# Designing a minibinder for a DUF4377 domain-containing protein

The target is a DUF4377 domain-containing protein from Flavobacteriales.

Target sequence: MMKIKHIFIASFILLNFSCSNDNENSMNSMLWIDSERVSCIDVGEQTCYRIQENDVINENDWLLFYDGIEGFDEQYETGYTYKISVTKIKLKNPPADGSSIQYKLNKILSKELDE

Starting binder: SRQELERELARLRRQHAQAEAEFQPYLARAVAEAQAQGRPRGRGGFSPETRAQLDSYELQLHDLRRRMRRIERRLAQ

Modelled complex:
Amino acid sequence: MMKIKHIFIASFILLNFSCSNDNENSMNSMLWIDSERVSCIDVGEQTCYRIQENDVINENDWLLFYDGIEGFDEQYETGYTYKISVTKIKLKNPPADGSSIQYKLNKILSKELDE
Amino acid sequence: SRQELERELARLRRQHAQAEAEFQPYLARAVAEAQAQGRPRGRGGFSPETRAQLDSYELQLHDLRRRMRRIERRLAQ
């Protein structure tokens, strides 16, 4: 009679699928966050993070970052340089005076006291 | 040496004063032009080029201030 090991060997091997995250509205990236915020002009005067996406900090490449970073803003401490992993989420209905991208903290990769 | 730090501090103060003197009229003109055209204040009220220039001034001024503070701390030792 049959050996009961039906199937599994041939058919599943051919159709293995890796999970693909095909959500084009979000992606991960890394940011350097400088140890000081700076004045910047948006609706009125506010403060901005100074950020870089470089693998290694280049002191000439700092950019102003006008938005908040959900989960990070509450724990940011002036005096520390951070490397963080974030998820960028493209907003379908962005505010008229704001970014079309929302940033959420995934993980703090490093936190070093600025000398 | 202390003398070298004092010379560098004086140089940075002059650079900061020059950058500030350029920034303030630029900002005032950018704001006045946006207001005269009825545009919203903030990022939406400036062209991308104007935004980039304003950001460049703020980054430059901050860099100069930070460098001056670092020298001032060393001189206070």
């Amino acid at each position: 009679m049959m050996k009961i090991k039906h199937i599994f060997i041939a058919s599943f091997i051919l159709l293995n699928f890796s999970c693909s995250n095909d959500n084009e509205n979000s992606m991960n990236s890394m940011l350097w966050i400088d140890s000081e915020r700076v004045s910047c002009i948006d609706v009125g005067e506010q403060t901005c993070y100074r950020i870089q996406e470089n693998d290694v900090i280049n002191e000439n490449d700092w950019l102003l970052f006008y938005d908040g970073i959900e989960g990070f803003d509450e724990q940011y401490e002036t005096g520390y340089t951070y490397k963080i992993s974030v998820t960028k989420i493209k907003l379908k209905n962005p505010p008229a005076d704001g970014s079309s991208i929302q940033y959420k903290l995934n993980k703090i990769l490093s936190k070093e006291l600025d000398e | 040496s202390r003398q070298e730090l004092e010379r560098e501090l004086a140089r940075l103060r002059r650079q900061h004063a020059q950058a500030e003197a350029e920034f303030q009229p630029y900002l005032a003109r950018a704001v006045a032009e946006a207001q005269a055209q009825g545009r919203p204040r903030g990022r939406g009220g400036f062209s991308p080029e104007t935004r980039a220039q304003l950001d460049s001034y703020e980054l430059q001024l901050h860099d100069l201030r930070r460098r001056m503070r670092r020298i001032e701390r060393r001189l206070a030792q």

Nothing here is measured in the laboratory; all structures and effects on binding are computed predictions.

## The second helix and the target's acidic loop

The first trial changes the binder's second helix: D to K at position 55, E to R at 58, L to F at 59 and R to Y at 66. These replacements make predicted binding much weaker. In the starting design, binder D55 hydrogen-bonds to target Y66, binder E58 rests on target S39, and binder L59 lies against target R50, W62, L63 and L64. Binder R66 forms salt bridges with D34 and E36 in an acidic target loop, which tyrosine cannot do. The variant has no reliable placement, so the start remains the working design.

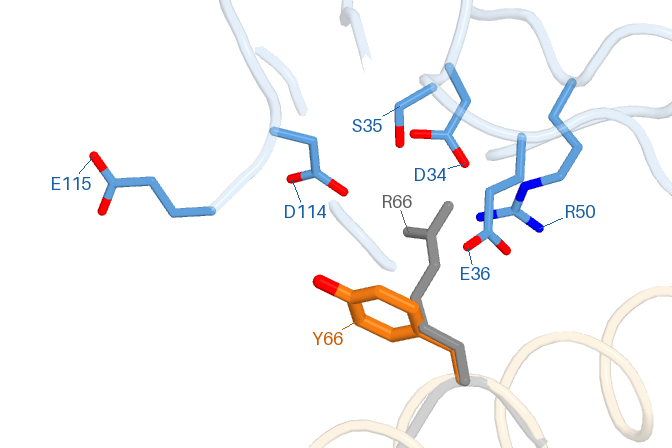
R to Y at position 66, overlaid on the earlier pose near target D34, E36 and R50, with the old side chain gray, the new one orange and target residues blue. These views use one predicted model apiece and draw its polar contacts as dashes; some don't hold up in repeat predictions, and the text doesn't count them.

With D to W at position 55, E to K at 58, L to R at 59 and R to K at 66, binding is presumably greatly reduced. Again, no dependable pose emerges. Lysine preserves the charge at 66, but arginine at 59 would bring a positive charge to a largely hydrophobic patch beside target R50, one of several possible problems.

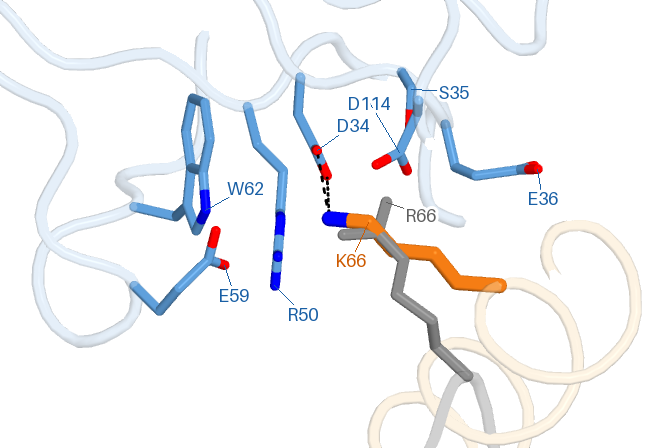
R to K at position 66, near target D34, E36 and R50.

With E to S at position 58 and H to F at 62, predicted binding comes out stronger than for the working design. Binder S58 hydrogen-bonds to the backbone of target S39. Binder F62 gives up histidine's hydrogen bond to target E36 but still packs against E36, V38 and R50, where a nonpolar ring may suit the valine and the hydrocarbon portions of the charged side chains. In the first helix, binder F23 now meets target I41. In the binder's loop, G42 loses its backbone bond to target D42, and R43 its salt bridges to D42 and D67. Neither replacement can take sole credit, and both enter the working design.

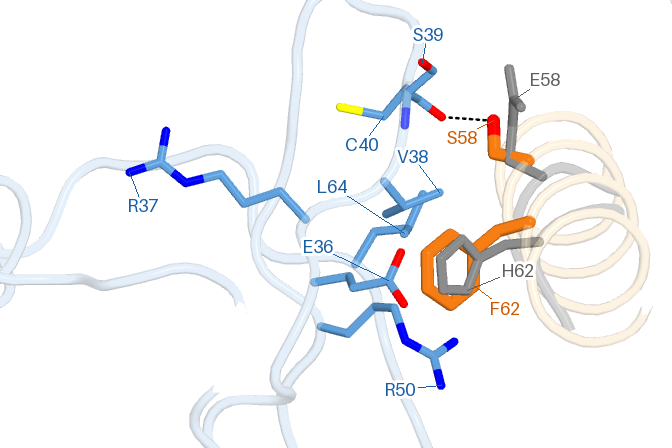
H to F at position 62 and E to S at 58, with target E36, V38, S39 and R50.

Next come R to L at position 41, D to L at 55, L to M at 59 and R to I at 66: likely a much poorer binder than the working design. Binder R41 only grazes target V43, but D55 and R66 make polar contacts that leucine and isoleucine cannot reproduce. Those losses are plausible causes, though the model offers no trustworthy complex to inspect.

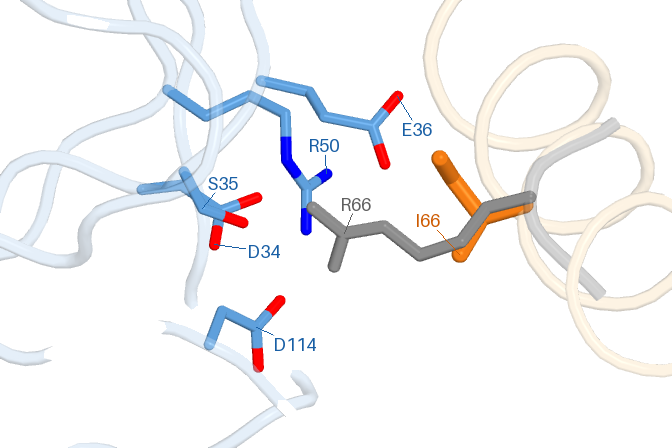
R to I at position 66, overlaid on the earlier pose beside target D34, S35 and E36.

## The binder's loop and the surfaces on either side

Replacing F with L at position 23, R with H at 43, F with Y at 62 and R with E at 69 makes predicted binding much weaker. The pose shifts. Binder L23 still meets target I41, and Y62 adds a hydrogen bond to target E36. However, binder R43 had packed against and hydrogen-bonded to target D42 and Y66, and histidine only brushes them. Reversing the charge at 69 also removes a salt bridge to target E36. A new hydrogen bond need not offset losses elsewhere.

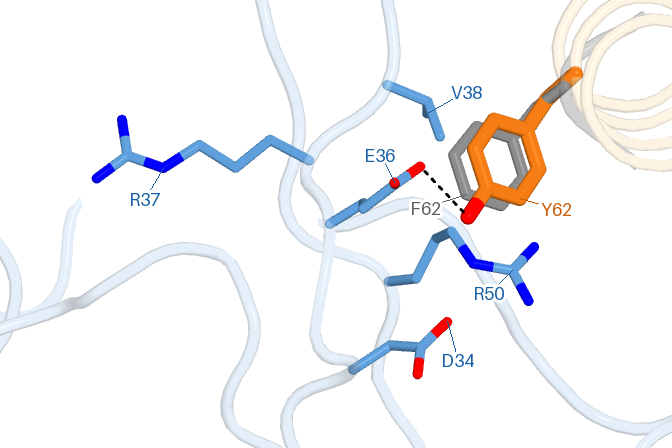
F to Y at position 62, with target E36, V38 and R50.

With A to E at position 10 and D to E at 63, binding is presumably maintained. Position 10, in the first helix, has no lasting contact with the target in either form. At 63, glutamate's extra methylene brings its charge within reach of target R50. This salt bridge brings no clear benefit, perhaps because such pairs compete with water, and the working design stays as it is.

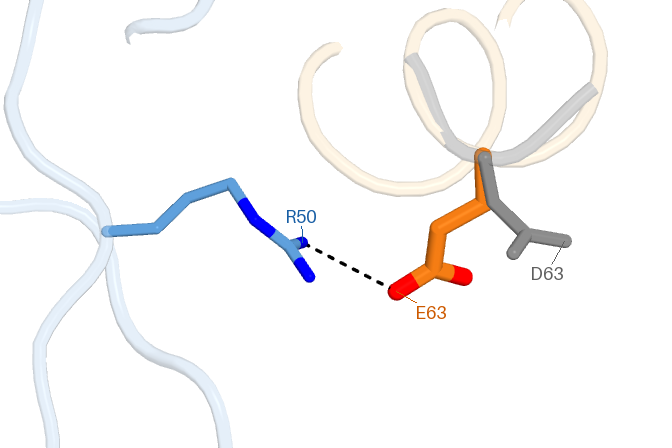
D to E at position 63, beside target R50.

With F to V at position 23, L to Y at 27, R to F at 43 and F to E at 62, predicted binding comes out far weaker than for the working design. Binder F23 and L27 both cover target I41, and both change size here. Phenylalanine at 43 lacks arginine's polar tip, while glutamate at 62 would put a negative charge next to target E36. With no convincing pose, these effects cannot be separated.

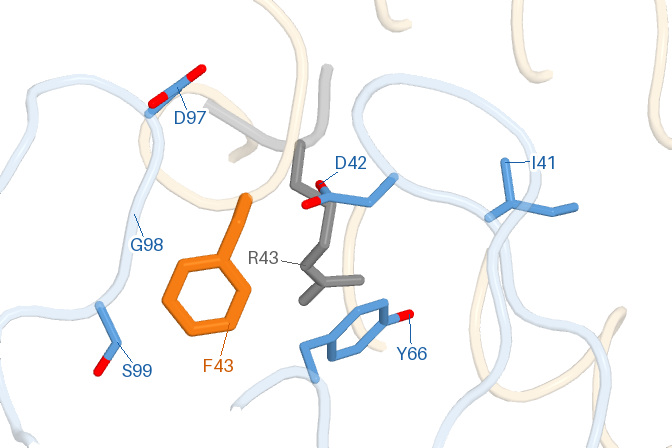
R to F at position 43, near target I41, D42 and Y66.

Now take D to E at position 63 with R to K at 65: likely on par with the working design. Binder E63 again pairs with target R50, and binder L59 also comes to rest against that arginine. Neither residue at 65 engages the target consistently, which fits its tolerance of this mild change. The pair is not kept.

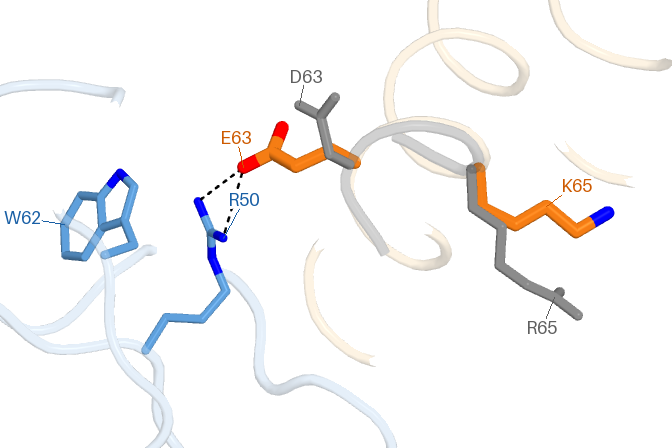
D to E at position 63 and R to K at 65, with target R50 and W62.

Changing L to F at position 27 and R to Y at 43 makes predicted binding weaker. Binder F27 still packs on target I41. Binder Y43 retains the backbone hydrogen bond to target D42 and the packing against D42 and Y66, but loses the hydrogen bond to Y66. Binder S58 also lets go of target S39. Packing alone may be insufficient at 43, although the change at 27 could contribute.

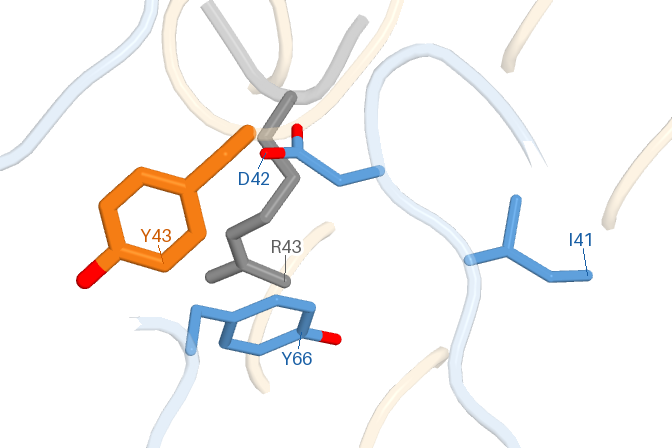
R to Y at position 43, with target I41, D42 and Y66.

With F to L at position 23 and S to F at 58, binding is presumably preserved. Binder L23 no longer holds target I41, while F58 trades serine's hydrogen bond for packing along the target strand at S39, C40 and I41. Binder G42 regains its backbone bond to target D42, and binder L59 meets target W62. One ring may be compensating for the other by covering I41 from the opposite helix. The working design is unchanged.

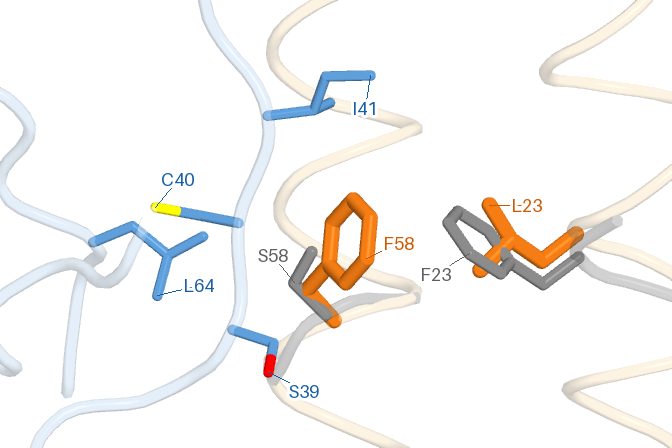
S to F at position 58 and F to L at 23, with target S39, C40 and I41.

## Around target D42, L64 and Y66

With F to N at position 23, R to H at 43, D to L at 55 and R to F at 69, predicted binding comes out far weaker than for the working design. The model cannot place this variant with confidence. Asparagine is a polar substitute for the ring on target I41, and the other replacements remove side chains that hydrogen-bond to target Y66 or pair with target E36. Any of these could matter.

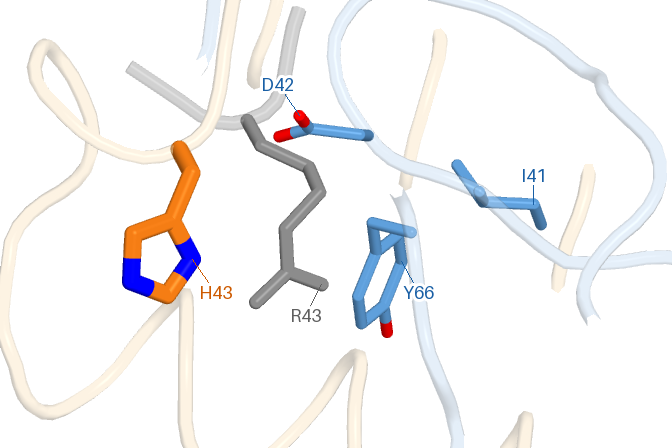
R to H at position 43, near target I41, D42 and Y66.

The next trial has F to Y at position 23, R to K at 43, L to M at 59 and R to K at 66: likely a poorer binder than the working design. Binder M59 packs against target W62 and L64, and binder R51 gains hydrogen bonds to target Y66 and the I41 backbone, but Y23 hardly reaches I41. Binder K43 leaves target D42 and Y66 and merely grazes D97. Binder K66 loses the salt bridges, making only glancing contact with target D34 and D114. Charge alone seems inadequate, perhaps because arginine's broad, flat tip offers hydrogen-bond geometry that lysine cannot match.

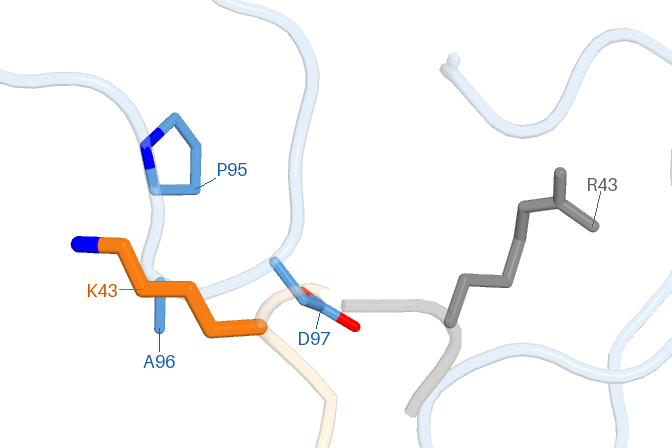
R to K at position 43, with the old binder overlaid on the new pose near target P95, A96 and D97.

Replacing R with Q at position 43 and D with E at 55 makes predicted binding weaker. Binder E55 keeps the hydrogen bond to target Y66 and packs against L64 and Y66, whereas Q43 retains only a faint contact with target D42. Binder F46 takes over from F23 on target I41. Since the contacts at 55 survive, losing the arginine is the likelier cause.

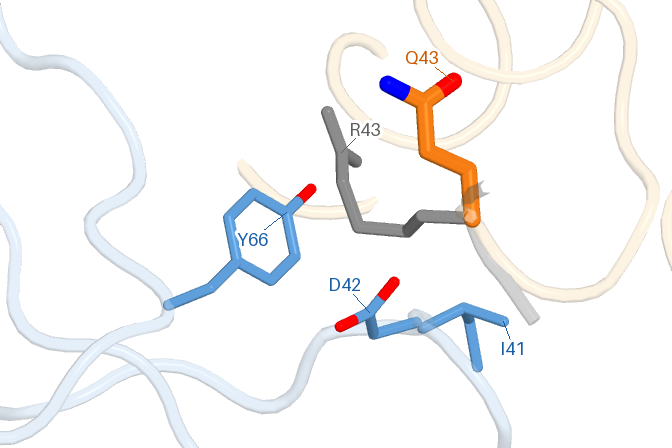
R to Q at position 43, with target I41, D42 and Y66.

With R to Y at position 43, D to W at 55, S to I at 58 and R to H at 66, binding is presumably sharply reduced. No credible pose is found. Tryptophan is much bulkier than the aspartate beside target L64 and Y66, isoleucine lacks serine's hydroxyl, and histidine is short and mostly uncharged, a poor match for the acidic loop. Polar contacts are put at risk all along the interface.

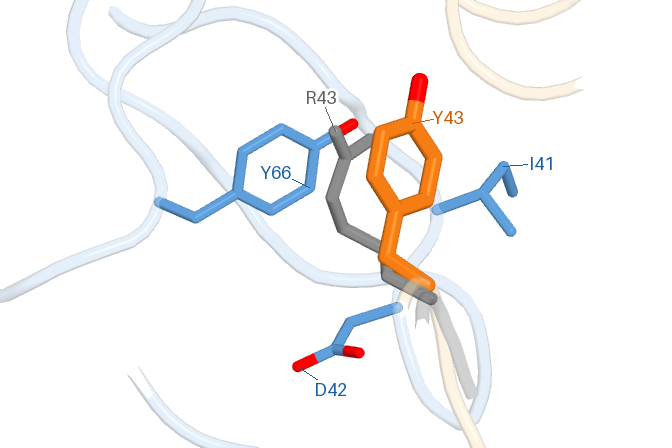
R to Y at position 43, overlaid on the earlier pose near target I41, D42 and Y66.

With L to M at position 59 and R to K at 70, predicted binding comes out about equal to the working design. Flexible, nonpolar M59 keeps the contact with target L64 and extends to R50 and W62. Binder K70 loses what was only a marginal contact with target D114. Neither is adopted, but the result suggests that methionine at 59 was not the main problem in the earlier trials containing it.

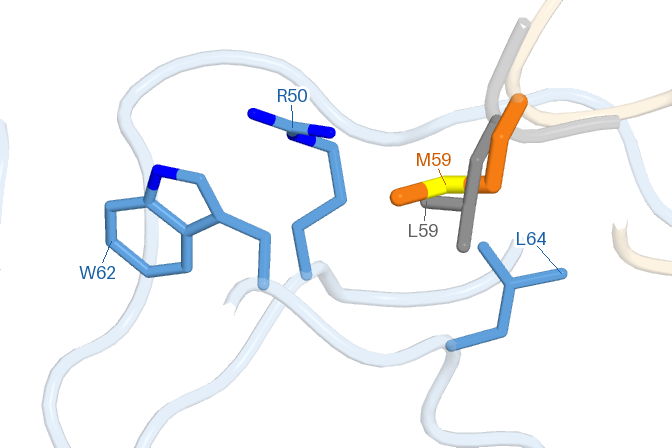
L to M at position 59, with target R50, W62 and L64.

Then come F to Y at position 23, L to P at 27, R to K at 43 and D to T at 55: likely a poorer binder than the working design. Binder P27 and F46 pack on target I41, though Y23 scarcely does, and proline may strain the first helix. Binder K43 moves away to target S99, while T55 touches target L64 without bonding to Y66. Target Y66 thus loses its hydrogen bonds from both 43 and 55, a plausible source of the decline.

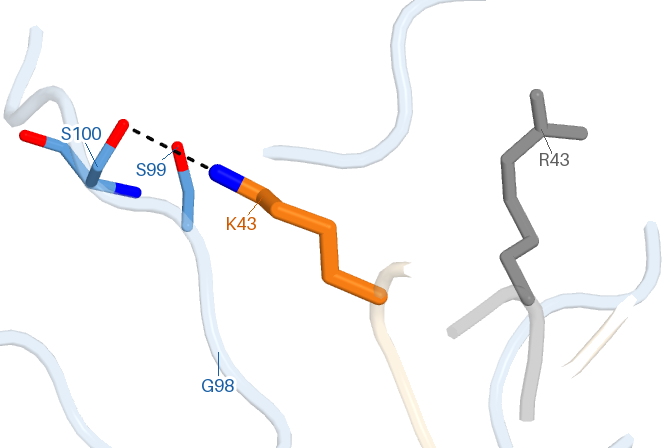
R to K at position 43, with the old binder overlaid on the new pose near target G98, S99 and S100.

## The target's loops at D34 to E36 and D42 to G44

Changing R to E at position 41, L to Q at 59, F to W at 62 and R to Y at 66 makes predicted binding much weaker. The placement is too uncertain to yield contacts. Glutamine would put a polar group against target L64, tryptophan may crowd the surface at target V38, and tyrosine cannot supply the charge that pairs with target D34 and E36.

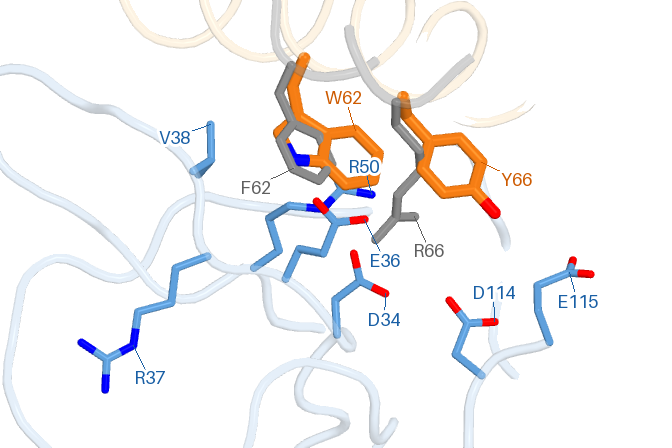
F to W at position 62 and R to Y at 66, overlaid on the earlier pose near target D34, E36, V38 and R50.

With D to M at position 55 and R to M at 66, binding is presumably greatly diminished. These replacements alone leave the model without a reliable pose. Methionine can pack, but it cannot stand in for aspartate's hydrogen bond to target Y66 or arginine's salt bridges to target D34 and E36. At least one of the original side chains appears important, though this trial cannot say which.

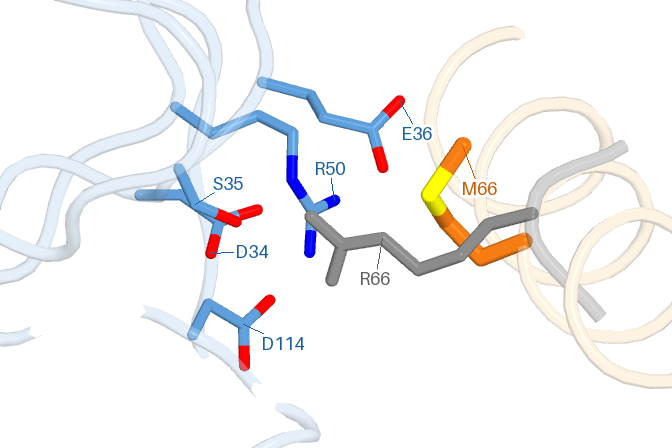
R to M at position 66, overlaid on the earlier pose beside target D34, S35 and E36.

With A to E at position 10, V to R at 31, R to E at 41 and D to E at 63, predicted binding comes out stronger than for the working design. In the first helix, V31 had no stable target contact, whereas the longer R31 hydrogen-bonds to the backbone of target V43. Binder E41 only skims V43, as arginine did, and E10 stays out of contact. Binder E63 and L59 engage target R50 through a salt bridge and packing, respectively. The replacements at 10 and 63 made no clear difference on their own, so the gain probably involves 31 or 41, with R31 offering the more visible explanation. All four are carried forward.

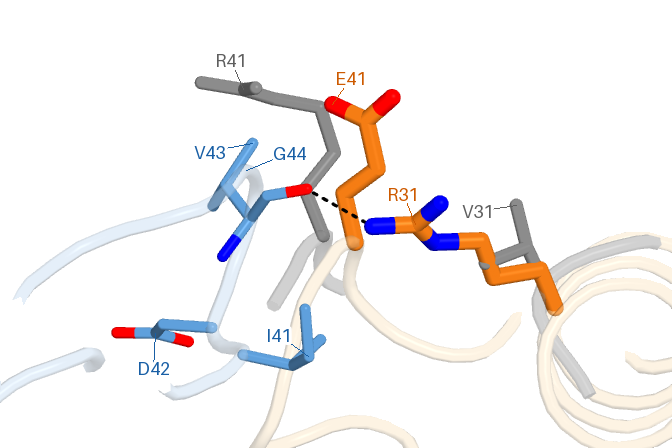
V to R at position 31 and R to E at 41, with target I41, D42, V43 and G44.

## What the target asks of a binder

The best design carries E10, R31, E41, S58, F62 and E63. It is predicted to bind better than the starting design, and its interface is modelled with confidence.

Final binder: SRQELERELERLRRQHAQAEAEFQPYLARARAEAQAQGRPEGRGGFSPETRAQLDSYSLQLFELRRRMRRIERRLAQ

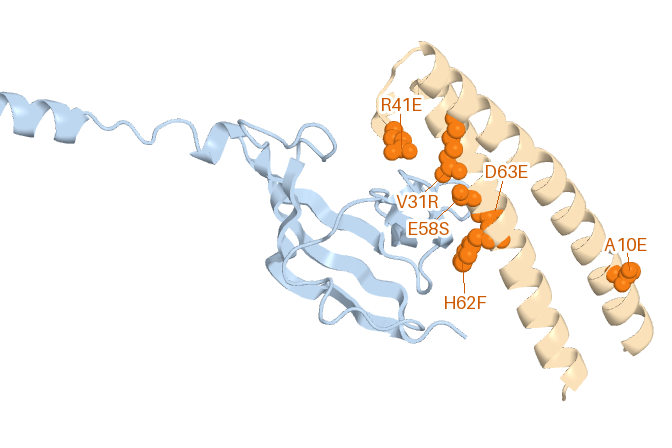
The final complex, with the target pale blue, the binder pale orange and side chains that differ from the start shown as orange spheres.

The predictions favor arginine at binder position 43, against target D42 and Y66, and at 66, against target D34 and E36. They also favor aspartate at 55, hydrogen-bonded to target Y66, and support keeping R69 beside target E36. Every trial altering one of these positions fares worse, although each includes other replacements.

Among these polar contacts, the models favor nonpolar packing: F23 and L27 over target I41, leucine or methionine at 59 against target L64, and F62 over target E36, V38 and R50. Serine at 58 arrives with an improvement, but its hydrogen bond does not persist in the final model, and phenylalanine is tolerated there alongside L23. Binder R31 extends the interface to the target V43 backbone. Salt bridges from binder E63 to target R50 and from binder R70 to target D114 appear optional.

The predictions argue against exchanging R43 or R66 even for lysine, putting hydrophobic or positive residues at 55, placing polar or charged groups at 59, and bringing negative charge to 62 or 69, next to target E36.